# Designing a nanobody against a DUF4303 protein

The target is a DUF4303 domain-containing protein from Pectobacteriaceae.

Target sequence: MINLNIDRVASCFVRQIERAASVFSSHAENREVYAFCLDLDIENGGCRVSWNTQEAFDATLAEYRQQENRHSALDIDSVSGIKYNSGDFSFHLDELDDDDDGLAQALGDIMDQLGALYGEKGAEFYQQYYQSVVEKEIVSCAAGAIRQAQTALARFNQHADFIAFVTLHDADDDRLLSIMRQTVDDALLAKIFS

Starting nanobody (both chains are numbered sequentially): QVQLQESGGGLVQAGGSLRLSCAASGTTFKKNIMGWYRQAPGKERELVAGIGRQGGANYADSVKSRFTISRDNAKNTVYLQMNSLKPEDTAVYYCAAARSYLKGFQYWGQGTQVTVSS

Predicted complex (target, then binder):
Amino acid sequence: MINLNIDRVASCFVRQIERAASVFSSHAENREVYAFCLDLDIENGGCRVSWNTQEAFDATLAEYRQQENRHSALDIDSVSGIKYNSGDFSFHLDELDDDDDGLAQALGDIMDQLGALYGEKGAEFYQQYYQSVVEKEIVSCAAGAIRQAQTALARFNQHADFIAFVTLHDADDDRLLSIMRQTVDDALLAKIFS
Amino acid sequence: QVQLQESGGGLVQAGGSLRLSCAASGTTFKKNIMGWYRQAPGKERELVAGIGRQGGANYADSVKSRFTISRDNAKNTVYLQMNSLKPEDTAVYYCAAARSYLKGFQYWGQGTQVTVSS
Repeated sequence: MINLNIDRVASCFVRQIERAASVFSSHAENREVYAFCLDLDIENGGCRVSWNTQEAFDATLAEYRQQENRHSALDIDSVSGIKYNSGDFSFHLDELDDDDDGLAQALGDIMDQLGALYGEKGAEFYQQYYQSVVEKEIVSCAAGAIRQAQTALARFNQHADFIAFVTLHDADDDRLLSIMRQTVDDALLAKIFS
Repeated sequence: QVQLQESGGGLVQAGGSLRLSCAASGTTFKKNIMGWYRQAPGKERELVAGIGRQGGANYADSVKSRFTISRDNAKNTVYLQMNSLKPEDTAVYYCAAARSYLKGFQYWGQGTQVTVSS
């Protein structure tokens, strides 16, 4: 059994949210924040903390619409579309050194323990255990941190339809939406993604 | 891109010790998991030891308690201390690197020969 040390991991996520809120609370562009995201890179011990404002989104969309070489219609409003894709957000918490004693170390310790299962039980078992246990628990932990950190998130001057959510690199839209439901109620998701 | 160069191999009597080193060049050594593999003539390459980014080590049963893997991120180097060597440890030893166990080891050194005489 792997010791996930969920309390330590949760504390790290909460601190990341608190830092993002602290950095942005006095920022001149702190208005109409519509999205906040924990974008997890569990295997590499990372999390990209990102958020966006309505004004920043409008500017990004205008830039996309001015590009002559676009060969397909813009996907704006889907779960992975421009509006809610964290890669298109304009604001990010500064990346920490990977040797920081915080989140990178906490996730690294988990991944080192899973590494022992790779040596004992092989690659197929490792992959299944990662997907069914480690990834699931860390996603749930990050979602819990968002629910816990609502006072910090309130320091963003929020749009009426503000959402805070967890995402994973390379997840399909159904998986992403399932994860968003851990922090965003179904009525709001239906309104945003109708 | 990671380039790996092993050193420290050689001939040793049974019961002796050797320390292998693997110098890495290229970016992001500290973000890699590192491993030592070995291949005896006529056999498949097998994992000997692995070490994660935080130093958590794992070992093949055949070398457990006799071998120690370690890493020095400041020197971009991984080590394999081999004690109580046996003739069956004779093999070419390879250093390997990966970002994740999920995708397997993608970067390999040229190998260093270890020969244990009885």

All structures and outcomes here are computed predictions, not laboratory measurements.

## Round 1: p.Gln54Ile + p.Arg99Thr

This pair reduced predicted binding, so the starting design remained the template. In CDR2, Ile54 extended glutamine's contacts to the target's Gln105 and Asp109. In CDR3, Thr99 only grazed the target's Asn44, to which arginine had hydrogen-bonded. The binder's Arg53 picked up a bond to Asn44, and neither mutation can be blamed individually.

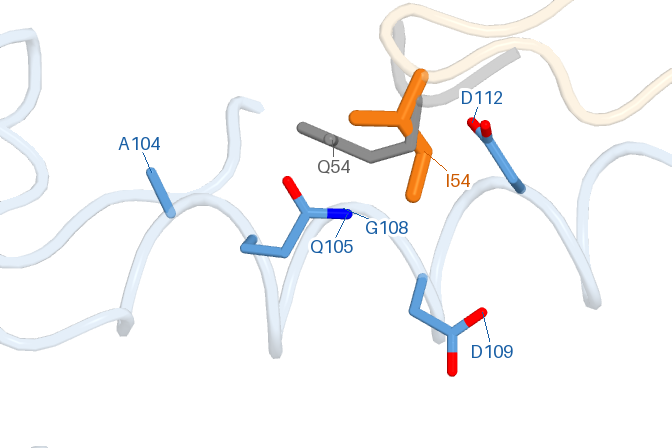
Position 54 in p.Gln54Ile near the target's Gln105, Gly108, Asp109 and Asp112, with the old side chain gray, the new one orange and target residues blue. These views use one predicted model apiece and draw its polar contacts as dashes; the text goes by what most predictions agree on, which may be fewer bonds.

## Round 2: p.Asn58Phe

Predicted binding improved, and this variant became the template. Asn58, in CDR2, had touched only the target's Ala116. Phenylalanine also reached Gly115, Tyr118 and Gly119, while the binder's Phe105 gained contact with Tyr118. Glycine and alanine leave a helix surface open, which probably suited a broad, flat ring.

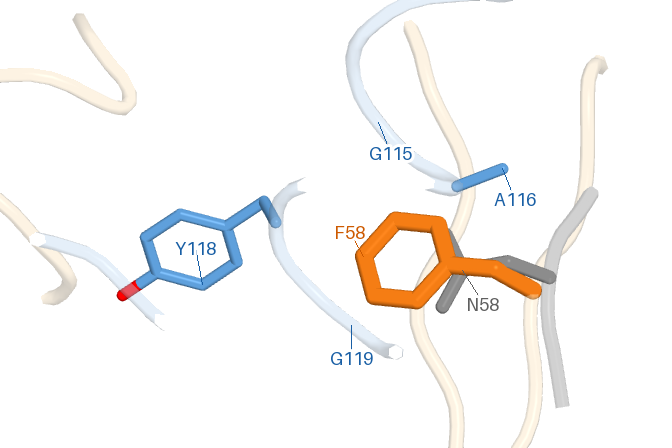
The p.Asn58Phe mutation beside the target's Gly115, Ala116, Tyr118 and Gly119.

## Round 3: p.Gly52Asn

The result was a poorer predicted binder and was set aside. Where glycine in CDR2 had only brushed the target's Asp112, asparagine hydrogen-bonded to it and rested against Met111. However, the binder's Arg53 lost its hydrogen bonds to the target's Glu43 and Asp112, which may have outweighed the gains.

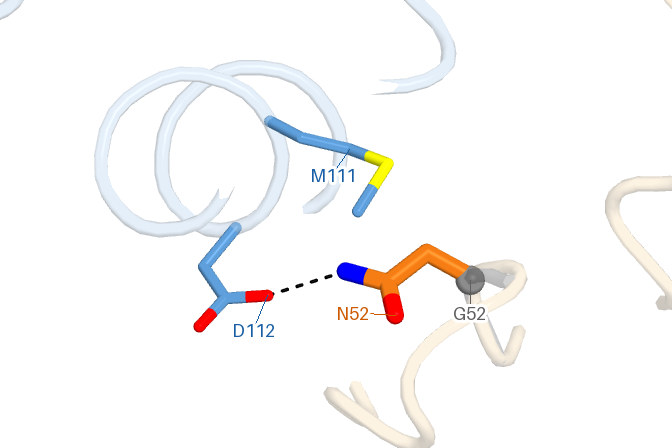
The p.Gly52Asn mutation near the target's Met111 and Asp112, with the old binder overlaid on the new pose.

## Round 4: p.Phe105Trp

Predicted binding was essentially unchanged, and the template kept its phenylalanine. Tryptophan preserved this CDR3 position's contact with the target's Tyr118 and, having a ring NH, added a hydrogen bond. The binder's framework Tyr37 also bonded to Tyr118, yet the additions brought no clear benefit.

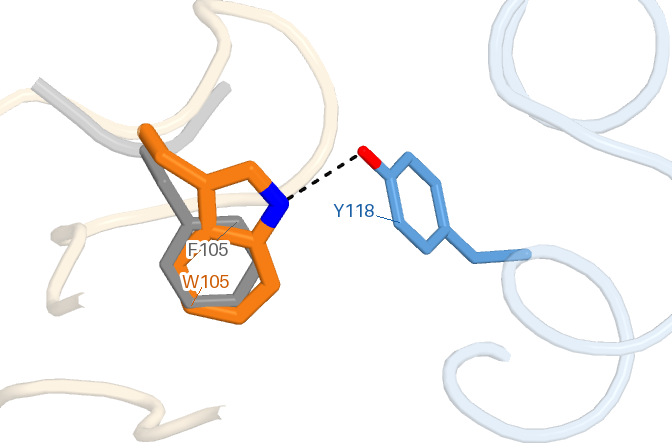
The p.Phe105Trp mutation next to the target's Tyr118.

## Round 5: p.Gln54Gly

This mutation was predicted to weaken binding sharply and was dropped. The template's Gln54 had hydrogen-bonded to the target's Gln105 and lain against Gly108 and Asp112. The variant could not be placed reliably on the target, perhaps because glycine both removed that side chain and loosened CDR2.

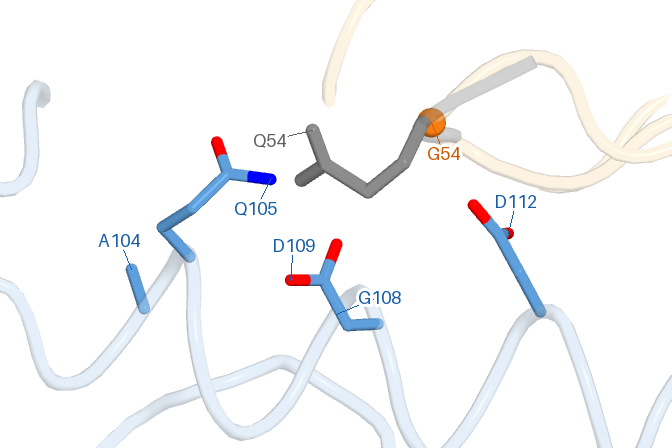
The p.Gln54Gly site with the target's Gln105, Gly108, Asp109 and Asp112.

## Round 6: p.Ser100Thr + p.Leu102Ser

Together these CDR3 mutations were predicted to stabilize the complex, and both entered the template. Thr100 leaned against the target's Glu43 instead of hydrogen-bonding to it. Ser102 traded leucine's contacts with Glu43, Tyr126, Gln127 and Tyr130 for hydrogen bonds to Glu43 and Gln127. A small polar residue plausibly suited those polar partners, though neither mutation was tested alone.

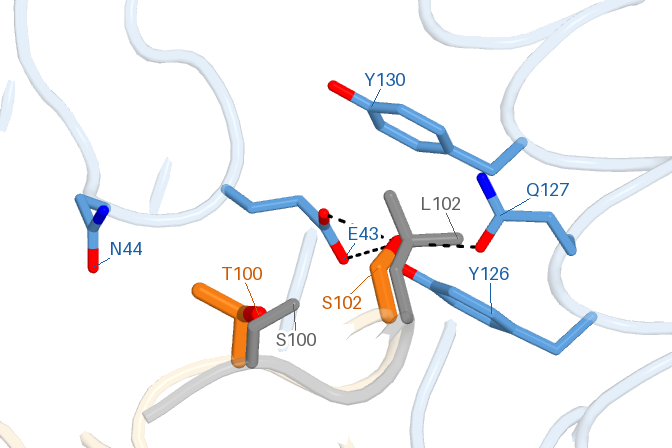
The p.Ser100Thr + p.Leu102Ser pair among the target's Glu43, Asn44, Tyr126, Gln127 and Tyr130.

## Round 7: p.Gly52Phe + p.Phe58Tyr

Predicted binding fell steeply, leaving the template as it was. No dependable binding arrangement emerged. A ring at position 52 may have crowded the target's helix near Asp112, or tyrosine's hydroxyl may have fitted poorly where Phe58 had covered the target's Gly115, Ala116 and Gly119.

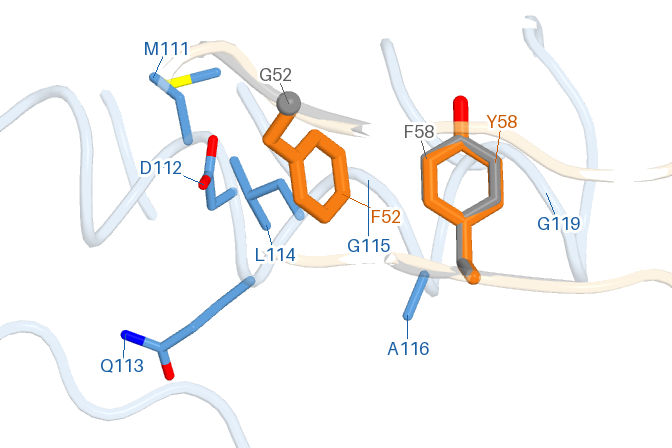
The p.Gly52Phe + p.Phe58Tyr variant overlaid on the earlier pose, near the target's Met111, Asp112, Gly115, Ala116 and Gly119.

## Round 8: p.Thr100Lys + p.Tyr101Phe

This variant was a much poorer predicted binder and was discarded. Thr100 had touched the target's Glu43, and Tyr101 its Gly115, Tyr118 and Tyr126. Lysine might seem a match for acidic Glu43, but the variant's placement was too uncertain to show whether its length or the missing tyrosine hydroxyl was the problem.

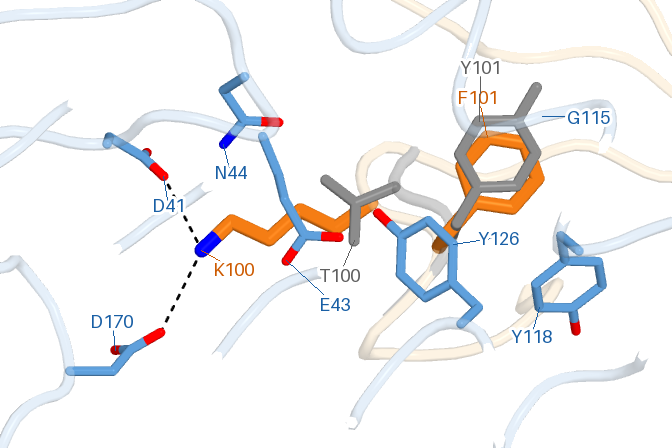
The p.Thr100Lys + p.Tyr101Phe pair near the target's Asp41, Glu43, Tyr118 and Tyr126.

## Round 9: p.Gln54Val + p.Phe58Leu

The pair was predicted to destabilize the complex severely and was not kept. Valine shortened the side chain lying along the target's Gly108, Asp109 and Asp112, while leucine removed the ring over Gly115, Ala116 and Gly119. Either could have cost surface coverage, but there was no trustworthy model to check.

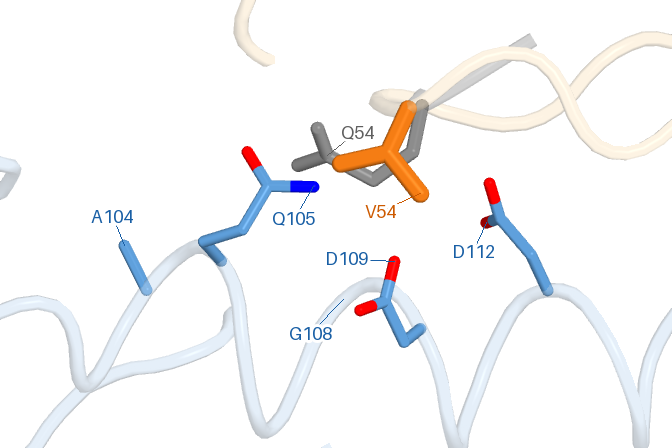
The p.Gln54Val mutation beside the target's Gly108, Asp109 and Asp112.

## Round 10: p.Phe105Trp

Retried on the template carrying Thr100 and Ser102, this mutation again left predicted binding about the same and was not adopted. Tryptophan once more added a hydrogen bond to the target's Tyr118, while the binder's Arg53 lost one to the target's Asn44.

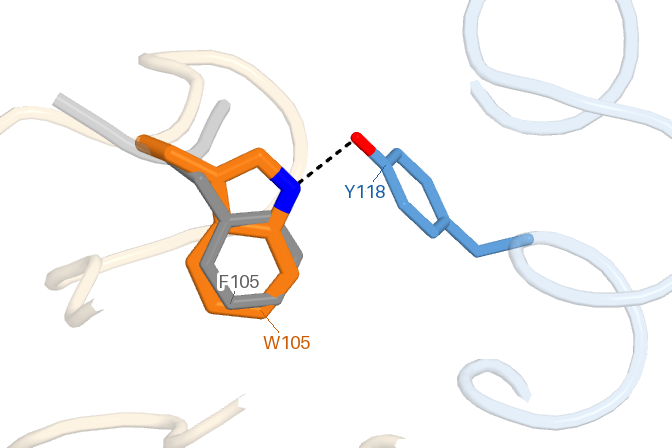
The p.Phe105Trp mutation alongside the target's Tyr118.

## Round 11: p.Gly56His + p.Phe58Lys

Predicted binding was greatly reduced, so the template stood. Gly56, in CDR2, had bonded through its backbone to the target's Asp112, and Phe58 had covered the nearby helix surface. The variant found no convincing fit. Charged, flexible lysine seems a poor substitute for that ring, although histidine may have contributed.

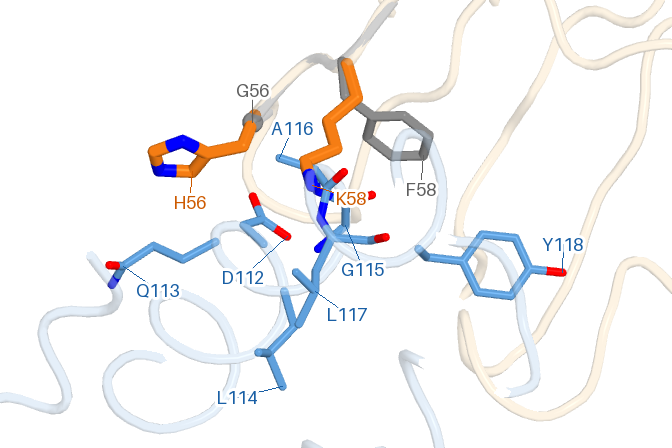
The p.Gly56His + p.Phe58Lys variant overlaid on the earlier pose, along the target's Asp112 to Tyr118.

## Round 12: p.Gly56Asp

There was little change in predicted binding, and glycine stayed. Aspartate kept the backbone hydrogen bond to the target's Asp112 and added side-chain contact, but brought two negative charges close together. Those effects may have cancelled.

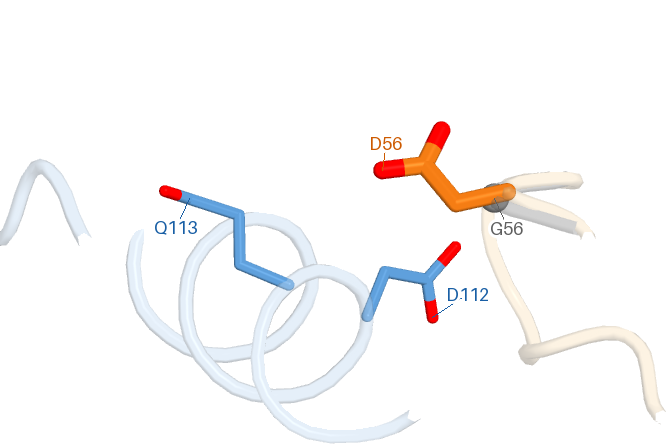
The p.Gly56Asp mutation near the target's Asp112 and Gln113.

## Round 13: p.Arg53Leu + p.Thr100Ile

These mutations were predicted to weaken binding substantially, and neither was retained. Arg53 had hydrogen-bonded to the target's Asn44, and Thr100 had sat against Glu43. Hydrophobic replacements probably suited this polar loop poorly, but the modelled complex was too uncertain to separate their effects.

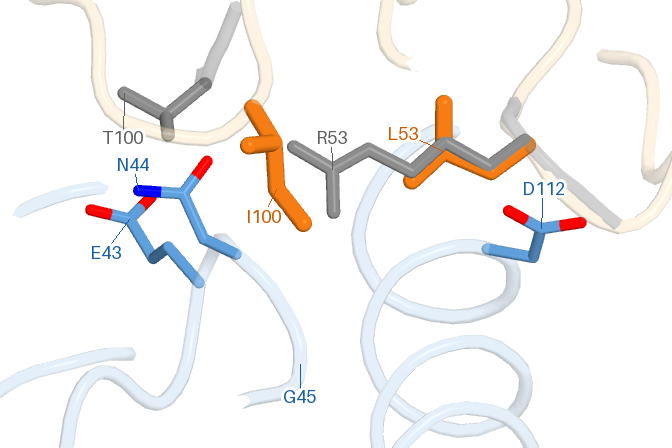
The p.Arg53Leu + p.Thr100Ile variant overlaid on the earlier pose, by the target's Glu43, Asn44, Gly45 and Asp112.

## Round 14: p.Gly55Leu

Predicted binding held roughly steady, and the template was unchanged. Like glycine, leucine met the target only through a backbone hydrogen bond to Asp112, suggesting that a side chain at this CDR2 position had little to engage.

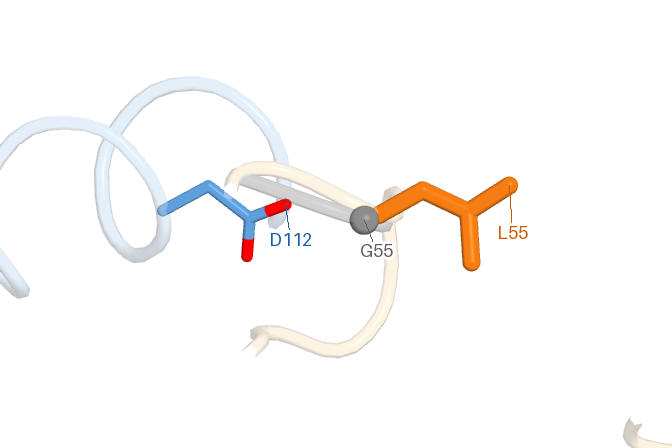
The p.Gly55Leu mutation beside the target's Asp112.

## Round 15: p.Gly52Asn + p.Phe105Trp

The combination was a better predicted binder and became the template. Asn52 touched the target's Met111 and hydrogen-bonded to Asp112. Trp105 and framework Tyr37 both bonded to the target's Tyr118, which framework Leu47 also contacted. The binder's Arg53 exchanged its hydrogen bonds to Asn44 and Asp112 for a salt bridge with the target's Asp41.

Tryptophan alone had been neutral on the same template, and asparagine alone unfavorable on an earlier one. Asn52's value therefore seemed to depend on Trp105, the round 6 mutations, or both.

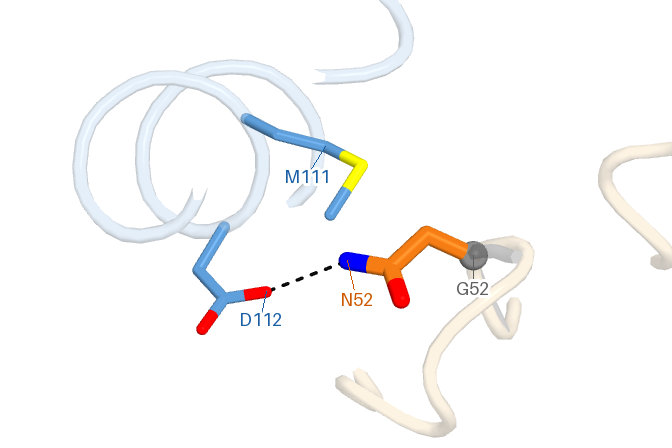
The p.Gly52Asn mutation by the target's Met111 and Asp112, with the old binder overlaid on the new pose.

## Round 16: p.Trp105Val

Valine reduced predicted binding, so tryptophan stayed. The ring contact and hydrogen bond with the target's Tyr118 both disappeared, and valine made no consistent contact in their place. It was probably too short to reach.

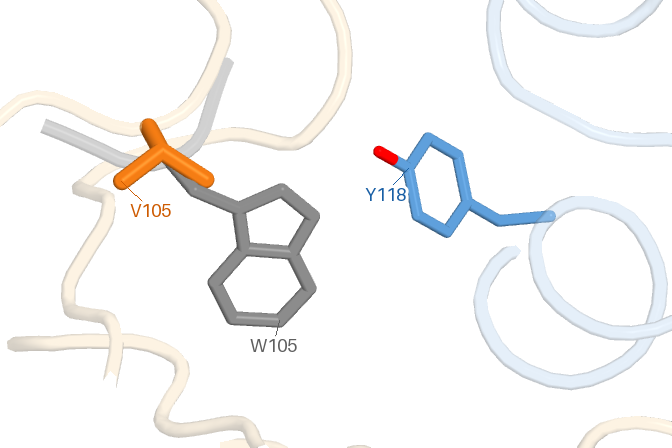
The p.Trp105Val mutation opposite the target's Tyr118.

## Round 17: p.Asn52Ile + p.Tyr101Leu

This pair was predicted to destabilize the complex markedly and was rejected. Ile52 still touched the target's Met111 but could not hydrogen-bond to Asp112. Leu101 retained contact with the target's Glu43, Tyr118 and Tyr126 but lost Gly115. The binder's Gln54, Phe58 and Arg99 also shed contacts, suggesting a wider loosening.

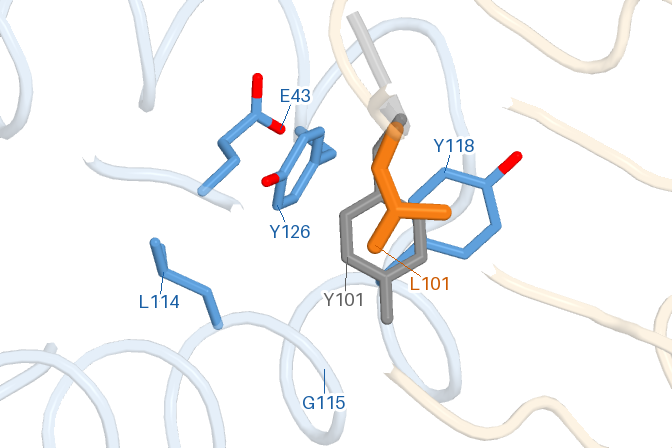
The p.Tyr101Leu mutation among the target's Glu43, Leu114, Gly115, Tyr118 and Tyr126.

## Round 18: p.Tyr101Ser

Predicted binding was far weaker, and the template kept Tyr101. Its ring had spanned the target's Gly115, Tyr118 and Tyr126, whereas the serine variant could not be positioned with any certainty. A hydroxyl without the ring was apparently not enough.

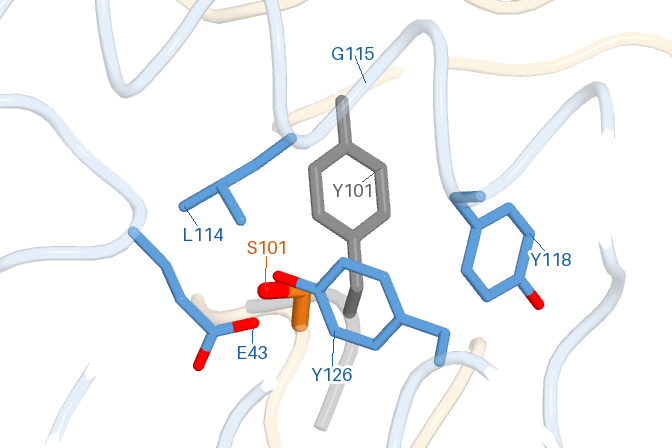
The p.Tyr101Ser variant overlaid on the earlier pose, near the target's Glu43, Gly115, Tyr118 and Tyr126.

## The final design

The best design came from round 15 and carried p.Gly52Asn + p.Asn58Phe + p.Ser100Thr + p.Leu102Ser + p.Phe105Trp. It was a far better predicted binder than the starting nanobody, with a confidently modelled interface.

Final sequence: QVQLQESGGGLVQAGGSLRLSCAASGTTFKKNIMGWYRQAPGKERELVAGINRQGGAFYADSVKSRFTISRDNAKNTVYLQMNSLKPEDTAVYYCAAARTYSKGWQYWGQGTQVTVSS

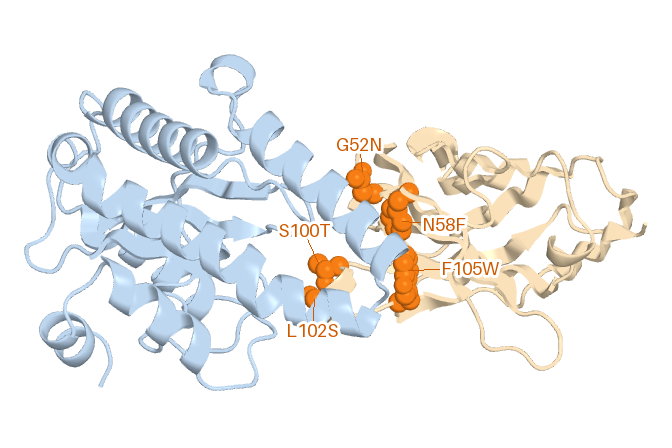
The final complex, with the target pale blue, the binder pale orange and side chains that differ from the start as orange spheres.

## What this target wants from a binder

The predictions favored aromatic side chains against the target's helical surface around Gly115, Tyr118, Gly119 and Tyr126. The binder supplied Phe58, Tyr101 and a large ring at position 105, with framework Tyr37 and Leu47 helping to surround the target's Tyr118. Near the target's Met111 and Asp112, they favored keeping the binder's Gln54 and, in the final background, adding hydrogen-bonding Asn52.

The target's acidic, polar patch at Asp41, Glu43 and Asn44 was best matched by polar partners. The binder's Arg53 and Arg99 formed modelled salt bridges to Asp41, and the small Thr100 and Ser102 pair met Glu43.

The predictions argued against shrinking binder residues 54, 101 or 105. Bulky hydrophobic residues at 52, replacements for Phe58, and changes to Arg53 or Thr100 in the later designs also fared badly, though only in pairs. Positions 55 and 56 each tolerated a substitution without predicted gain.